Substitutions in a nanobody directed at a bacterial ribosomal subunit interface protein

The target is a bacterial ribosomal subunit interface protein, with the sequence: MNISFTSRHFDASENLKEFSKGSVEKLEHFYDRIVSCDIVLEPTSDPKYPQKAELILKVPRKVIAVNEKAESYEKAISVAVDVATRQLKRYKQKLQEVH

The starting nanobody, numbered sequentially and not by an antibody scheme, is: EVQLVESGGGVVQPGGSLRLSCAASGFKSFIGVMYWYRQAAGIERELIASINYFGEADYVKSVKGRFTISRDNSENTMYLQMNSLRAEDTGLYYCAKGLRLLAPSLSDAADDIEYWGQGTLVTVSS

Predicted structure:
Amino acid sequence: MNISFTSRHFDASENLKEFSKGSVEKLEHFYDRIVSCDIVLEPTSDPKYPQKAELILKVPRKVIAVNEKAESYEKAISVAVDVATRQLKRYKQKLQEVH
Amino acid sequence: EVQLVESGGGVVQPGGSLRLSCAASGFKSFIGVMYWYRQAAGIERELIASINYFGEADYVKSVKGRFTISRDNSENTMYLQMNSLRAEDTGLYYCAKGLRLLAPSLSDAADDIEYWGQGTLVTVSS
């Protein structure tokens, strides 16, 4: 799986980049045919949830996009990966039912 | 090579305390949910507590208020502080590492387990 990382309107630390990529790499345990994942981090205007993560997963014949905001980028990424895991499981189940 | 190694088990009187440790080694990253399970003789292994990377913990009713799970992400170590121990707390205590970054429901936790430790024995007797 190819992973890209983008931070918008802030400079991400190396620790944040490593956490982000490590978190997304776990998605391969749930589906081994993920083509790519783009990680986009940016601040929000919401003082309660000021940090947003977007994951854009490309799988065969589908793009899965997940957006989550939280008190920290690490938390937003963790929630986004959890949501993506459920969507990947659903996608994989639909492929098996059709075939 | 990944390993989970429990320590701190032993013999203690009822009402006593023990602190268990789980040292993780060989992982590229130590970010998944961590679990404590226990197994008494003749009983299925049971979940007792979970903790995610952010320190958010959950407990089963039988240990809530008596046990405290914690983790040190810089040392790749998880702990279980056990207070007010009872005879029914006797058993083999296992740490486990999950695939998910946030804990599933307690009923789904077993399906999340990626690695098990070997266990450490806790005996509560007078």

All structures and binding effects described here are computed predictions, not laboratory measurements.

Round 1. The starting design receives Y53V+A103G. Binder Tyr53, in CDR2, rests against target Phe19, while Ala103, in CDR3, has no stable contact with the target. The pair is predicted to be strongly deleterious, and the variant cannot be placed reliably on the target. Valine offers less surface than tyrosine, and glycine may make CDR3 too flexible, but their effects cannot be separated here.

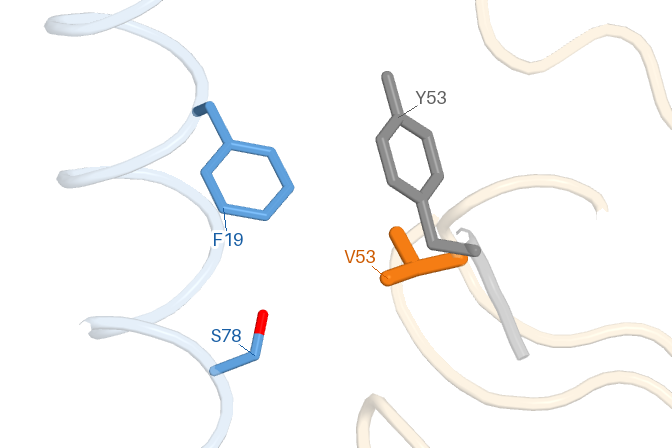
Close-up of Y53V with target Phe19 and Ser78, showing the old side chain in gray, the new one in orange and target residues in blue. In every panel, a dashed line is a polar contact in that particular model; the text follows the consensus of the predictions, so the two can differ.

Round 2. F54N+E114Y alters binder Phe54 in CDR2, which lies against target Glu74, Lys75 and Ser78, and binder Glu114 in CDR3, which grazes target Lys26 and His29. Predicted affinity is much lower than for the starting design, and no dependable binding geometry emerges. A small polar asparagine probably cannot replace the ring's broad contact with the helix, although losing an acid near Lys26 may also contribute.

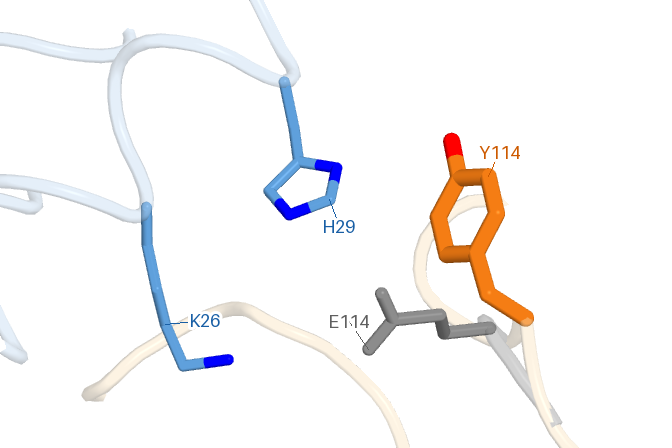
E114Y beside target Lys26 and His29, with the variant laid onto the earlier design's pose.

Round 3. The single substitution L101F changes a CDR3 leucine that sits among target Ser23, Lys26, Ser78 and Val81. It is predicted to be very harmful, leaving the position of the nanobody uncertain. Both side chains are hydrophobic, so the likely problem is shape: a larger, rigid ring may not fit the space between these helical segments.

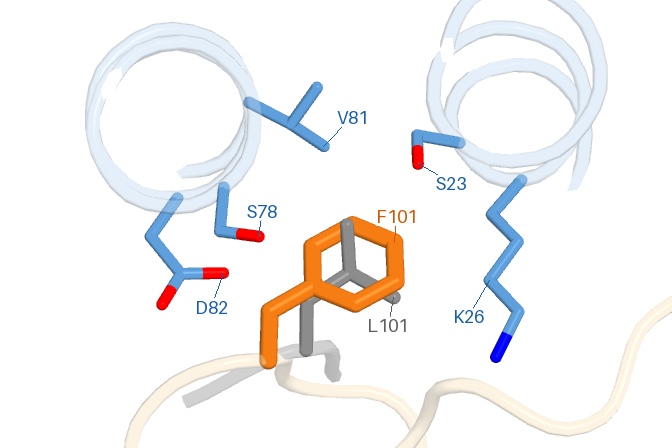
L101F among target Ser23, Lys26, Ser78, Val81 and Asp82.

Round 4. F54R replaces the CDR2 ring that covers target Glu74, Lys75 and Ser78. Predicted affinity is far lower, and the starting design remains the best design so far. No well-defined complex is obtained. Although arginine could in principle pair with Glu74, it also brings positive charge toward Lys75, and the patch appears to prefer a nonpolar face against the carbon portions of its side chains.

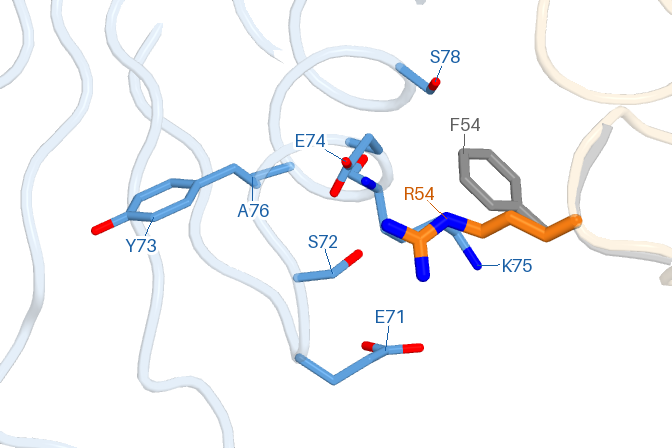
F54R superimposed on the earlier design's pose, with target residues including Glu74, Lys75 and Ser78.

Round 5. Y53V+K97Y changes binder Tyr53, the neighbor of target Phe19, and binder Lys97 in CDR3, whose positive charge lies close to that of target Lys26. The combination is predicted to be strongly beneficial and becomes the best design so far. Val53 retains the contact with Phe19, which binder Phe54 now also reaches. Tyr97 only brushes Lys26, but the backbones of binder Gly98 and Leu99 gain hydrogen bonds to that lysine. Relief of charge repulsion plausibly lets the loop settle around it. Y53V also appears in round 1, which hints that K97Y matters, but neither substitution is tested alone.

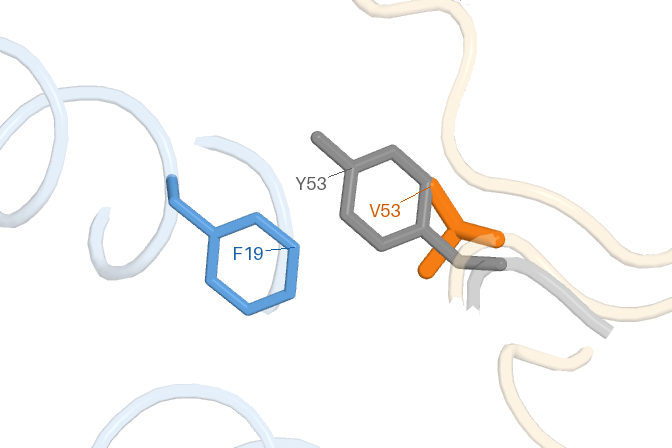
Close-up of Y53V with target Phe19.

Round 6. On this new background, Y97R+L99P replaces binder Tyr97, in light contact with target Lys26, and binder Leu99, which hydrogen-bonds to Lys26 through its backbone and leans on target His29 and Phe30. The result is a much lower predicted affinity. Pro99 still meets His29 and Phe30, but Lys26 loses its hydrogen bonds to binder positions 98 and 99 and its contact with Leu101. A new salt bridge from binder Asp112 to target Lys89 does not compensate. Arg97 returns positive charge to the vicinity of Lys26, and proline may also distort the loop.

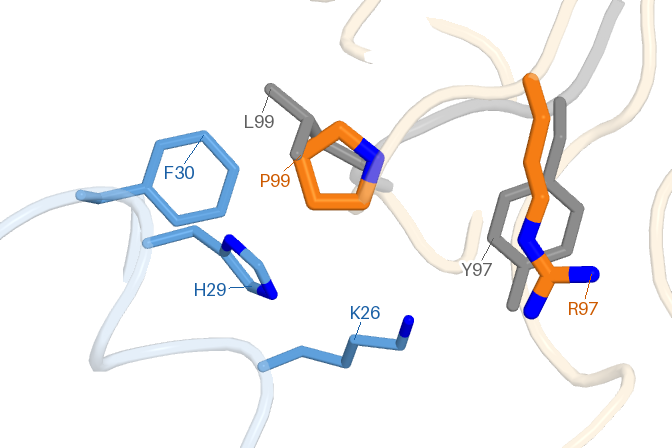
Y97R+L99P with target Lys26, His29 and Phe30.

Round 7. K28R+Y97R alters binder Lys28 in CDR1, which forms a salt bridge with target Glu25, together with binder Tyr97 at the edge of target Lys26. These substitutions are predicted to be highly deleterious. Arg28 keeps the charge but makes no lasting contact, and Arg97 again sits near Lys26. Repulsion at position 97 would fit both this round and the last, though the lost salt bridge may add to the cost.

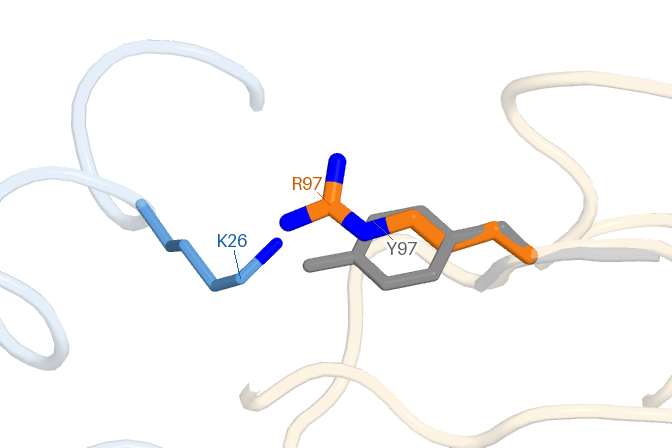
Close-up of Y97R with target Lys26.

Round 8. G98D+L101R introduces charges into CDR3 at Gly98, whose backbone bonds to target Lys26, and at Leu101, which is lodged among target Ser23, Lys26, Ser78 and Val81. Predicted affinity is far lower than for the best design so far, and the variant has no trustworthy pose. Burying arginine in a site suited to leucine is probably costly, and aspartate may disfavor a backbone shape that glycine allows.

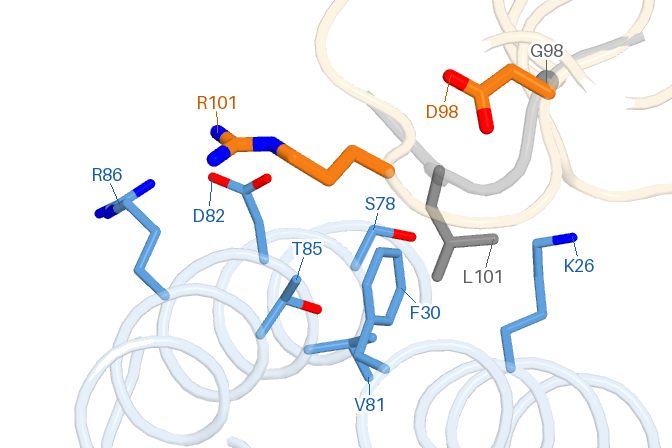
G98D+L101R overlaid on the earlier design's pose, with target residues including Lys26, Ser78, Val81 and Asp82.

Round 9. I31N+L101F changes binder Ile31 in CDR1, which contacts target Phe19, Gly22, Ser23 and Lys26, and binder Leu101, which spans from target Ser23 and Lys26 to Ser78 and Val81. Together they are predicted to be very harmful. The interface is too uncertain to describe. L101F is damaging on its own in round 3, so the cost of a polar residue at position 31 remains unknown.

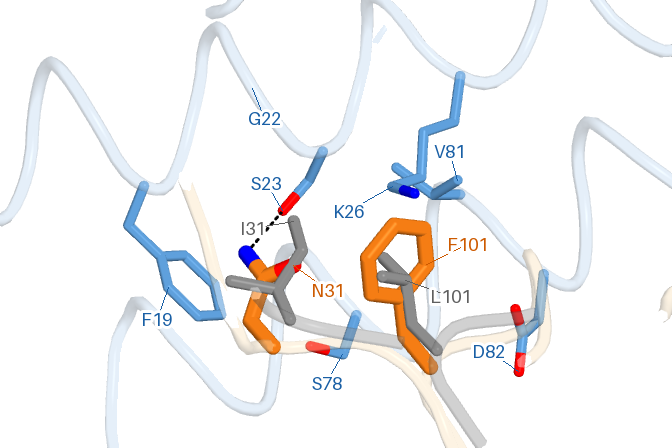
I31N+L101F with target residues including Phe19, Ser23, Lys26 and Val81.

Round 10. I31F enlarges the same CDR1 isoleucine, which lies along the target helix from Phe19 to Lys26. Predicted affinity is lower. Phe31 touches target Phe19 and Gly22 but no longer Ser23 or Lys26, suggesting that a flat ring follows this surface less well than a compact branched chain.

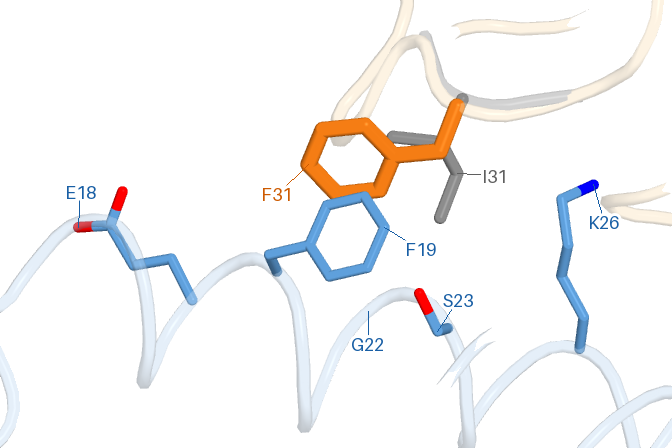
I31F with target Glu18, Phe19, Gly22, Ser23 and Lys26.

Round 11. G32A+L102I modifies binder Gly32 in CDR1, which just reaches target Lys26, and binder Leu102 in CDR3, which rests on target Ser78 and Val79. The pair is predicted to be strongly deleterious. Ala32 remains marginal to Lys26, and Ile102 keeps Ser78 but loses Val79. In addition, binder Ile31 parts from Lys26, and the salt bridge between binder Arg100 and target Asp82 disappears. Either the added methyl group or the altered branching may displace neighboring loop residues.

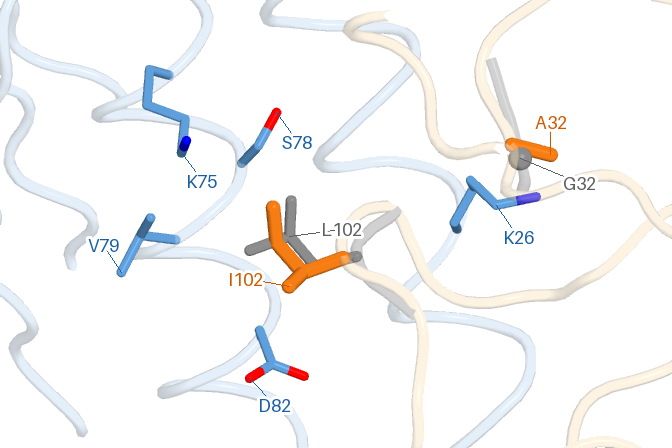
G32A+L102I with target Lys26, Lys75, Ser78, Val79 and Asp82.

Round 12. G98Q adds a side chain to the CDR3 glycine that hydrogen-bonds to target Lys26 through its backbone. Predicted affinity is much lower, and no convincing bound arrangement is found. As a lone substitution, it suggests that the loop needs the small size or backbone freedom of glycine here, consistent with round 8.

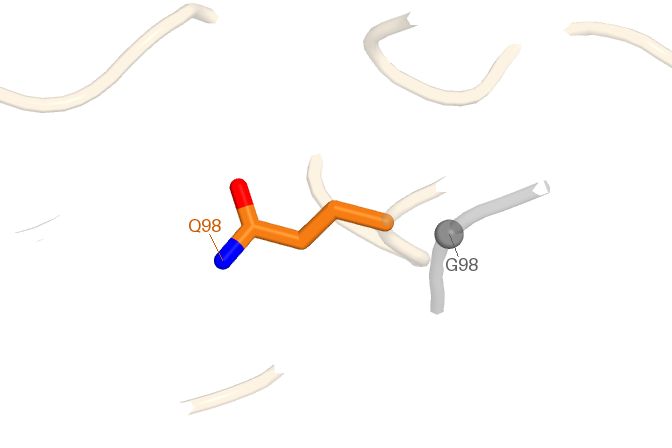
Close-up of G98Q, with no target residue near enough to be drawn.

Round 13. R100Y replaces a CDR3 arginine that forms a salt bridge with target Asp82 but also lies near the like charge of target Lys89. The substitution is predicted to be helpful and is carried forward with Y53V+K97Y. Tyr100 lies across target Asp82, Thr85 and Arg86, and Asp82 now hydrogen-bonds to the backbone of binder Leu101. Binder Tyr97 and Leu102 gain packing against target Lys26 and Lys75, respectively, while binder Ile31 loses target Gly22 and Lys26 and binder Leu99 loses target His29. Broader packing and reduced repulsion apparently outweigh these losses and that of the salt bridge.

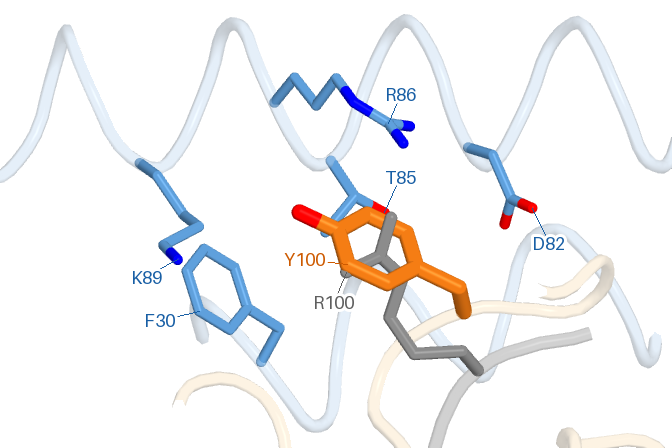
R100Y with target Phe30, Asp82, Thr85, Arg86 and Lys89.

Round 14. F54E+Y100R exchanges binder aromatics for charged residues: Phe54 contacts target Phe19, Glu74, Lys75 and Ser78, and Tyr100 contacts target Asp82, Thr85 and Arg86. This is predicted to be severely harmful, with no reliable model of the complex. Arg100 reverses the preceding gain, and Glu54 probably adds a penalty by removing the ring and placing an acid near Glu74.

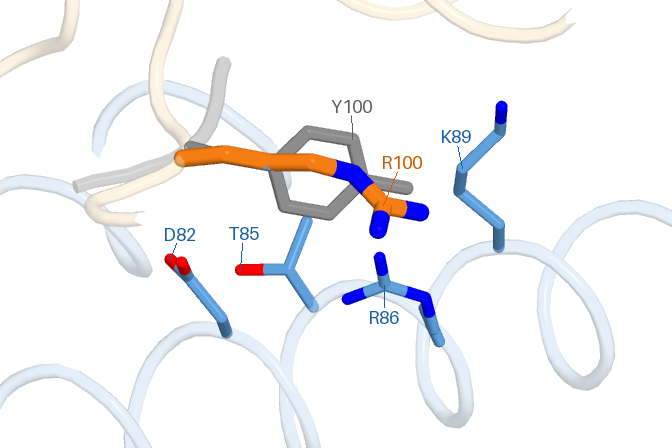
Y100R laid onto the earlier design's pose, with target Asp82, Thr85, Arg86 and Lys89.

Round 15. L99P+L101F alters the middle of CDR3. Binder Leu99 touches target Phe30 and Thr85, and binder Leu101 occupies its site among target Ser23, Lys26, Ser78 and Val81; their backbones bond to target Lys26 and Asp82, respectively. Predicted affinity is far lower, and the pose is unresolved. Each substitution has already appeared in an unfavorable variant, and backbone strain, crowding or both could be responsible.

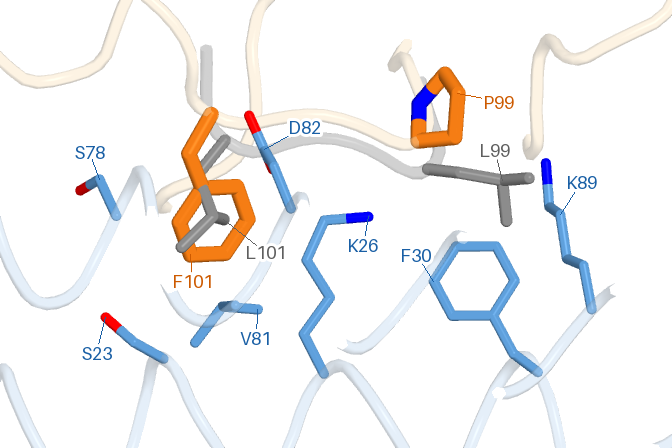
L99P+L101F with target residues including Lys26, Phe30, Val81 and Asp82.

Round 16. S29Y+L101K changes binder Ser29 in CDR1, which skims target Gly22, and binder Leu101, seated against target Ser23, Lys26, Ser78 and Val81. The combination is predicted to be strongly deleterious, and new contacts cannot be assigned with confidence. As in round 8, a charge in the leucine's site is a likely cause, although a contribution from Tyr29 cannot be excluded.

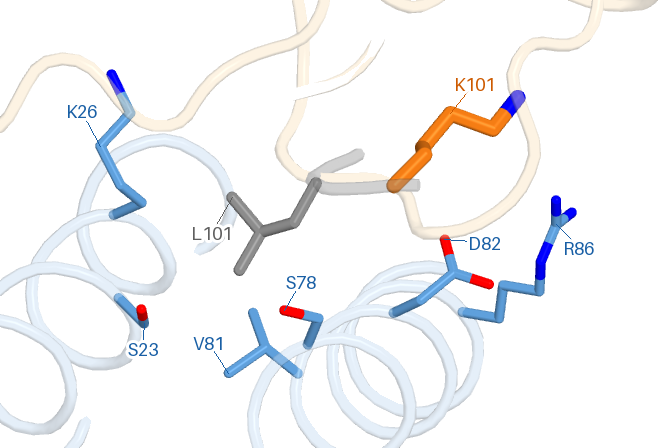
L101K with target Ser23, Lys26, Ser78, Val81, Asp82 and Arg86.

Round 17. Y100L puts an aliphatic chain in place of the CDR3 ring that spans target Asp82, Thr85 and Arg86. Relative to the best design so far, predicted affinity is lower. Leu100 keeps Asp82 and Thr85 but misses Arg86, and the salt bridge from binder Asp112 to target Lys89 is lost. The advantage of tyrosine therefore seems to involve its reach and shape as well as its lack of charge.

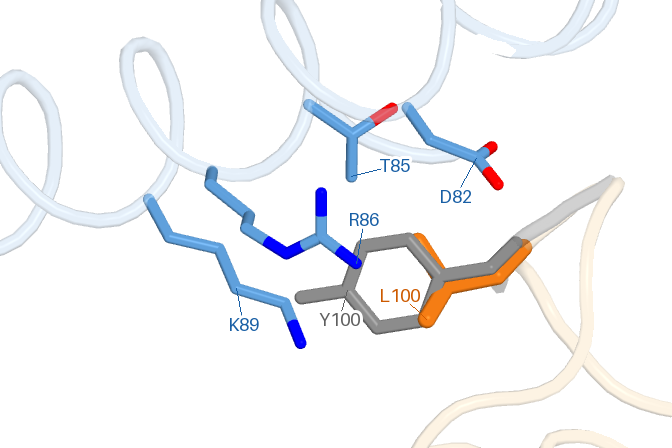
Y100L with target Asp82, Thr85, Arg86 and Lys89.

Round 18. E114H+Y115L changes the end of CDR3, where Glu114 now forms a salt bridge with target Lys26 and Tyr115 hydrogen-bonds to target His29. The pair is predicted to be very harmful. His114 lies against His29, and Leu115 makes no stable contact. Binder Ile31 regains Lys26 and binder Leu99 regains His29, but Lys26 loses its salt bridge, its packing with Tyr97 and its hydrogen bond to Leu99. Binder Asp112 also separates from target Lys89. The original polar pairings probably help hold CDR3 in place.

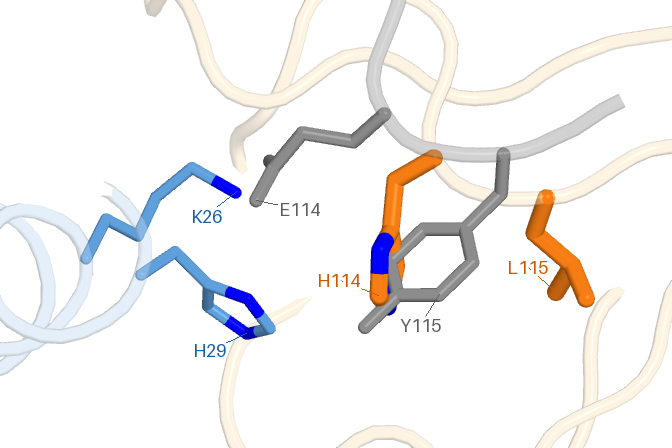
E114H+Y115L with target Lys26 and His29.

Round 19. G32Y places a ring at the CDR1 glycine that lightly touches target Lys26. Predicted affinity is much lower. Tyr32 presses against Lys26, which loses its packing with binder Tyr97, its hydrogen bond to Gly98 and its salt bridge with Glu114. The added contact appears to displace a more valuable set of interactions.

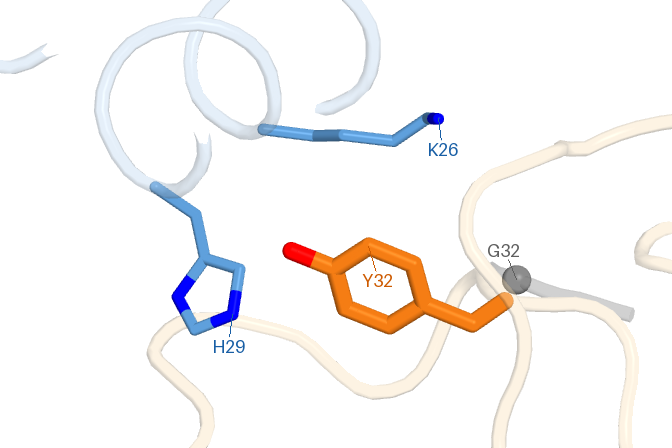
G32Y with target Lys26 and His29.

The best design overall comes from round 13 and carries Y53V+K97Y+R100Y. Its predicted affinity is much higher than that of the starting design, and its interface is modelled with confidence. Its sequence is: EVQLVESGGGVVQPGGSLRLSCAASGFKSFIGVMYWYRQAAGIERELIASINVFGEADYVKSVKGRFTISRDNSENTMYLQMNSLRAEDTGLYYCAYGLYLLAPSLSDAADDIEYWGQGTLVTVSS

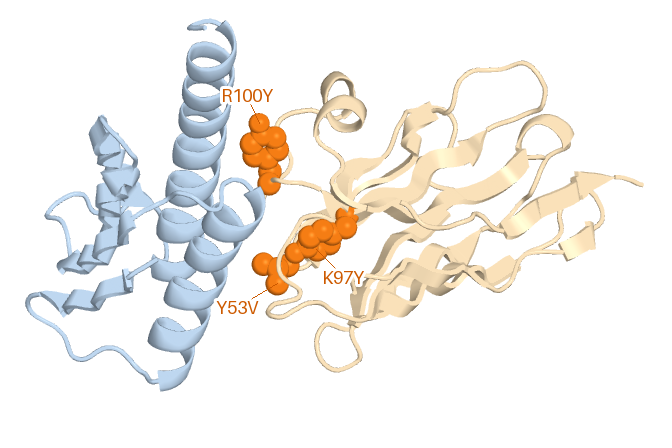
The whole final complex, with the target in pale blue, the binder in pale orange and side chains that differ from the start as orange spheres.

The predictions favor a binder that surrounds target Lys26 with compatible partners, mostly from CDR3. These are a neutral tyrosine at position 97, the backbones of Gly98 and Leu99, and the acid of Glu114. Positive charge at binder position 97 and proline at 99 accompany lower predicted affinity, though neither is tested alone. Glycine is preferred at positions 32 and 98, where added side chains seem to disturb this arrangement.

Across the target's helical face, the predictions favor closely fitted, uncharged side chains. Binder position 101 prefers leucine between target Ser23, Lys26, Ser78 and Val81, and every variant with a ring or a charge there fares poorly. Position 100 prefers tyrosine to arginine or leucine for covering target Asp82, Thr85 and Arg86, while the backbones of binder Leu101 and Leu102 bond to Asp82. Position 54 prefers phenylalanine to the polar and charged replacements tried against target Phe19, Glu74, Lys75 and Ser78.

Binder Ile31, Val53, Leu99 and Leu102 supply the remaining packing, with isoleucine favored over phenylalanine at position 31. Binder Glu56, Asp112 and Tyr115 pair with target Lys75, Lys89 and His29, respectively, although their individual contributions are untested. Overall, the predictions favor acidic or neutral groups near the target's lysines, aromatic rings at binder positions 54 and 100, and no extra bulk at positions 31, 32, 98 and 101.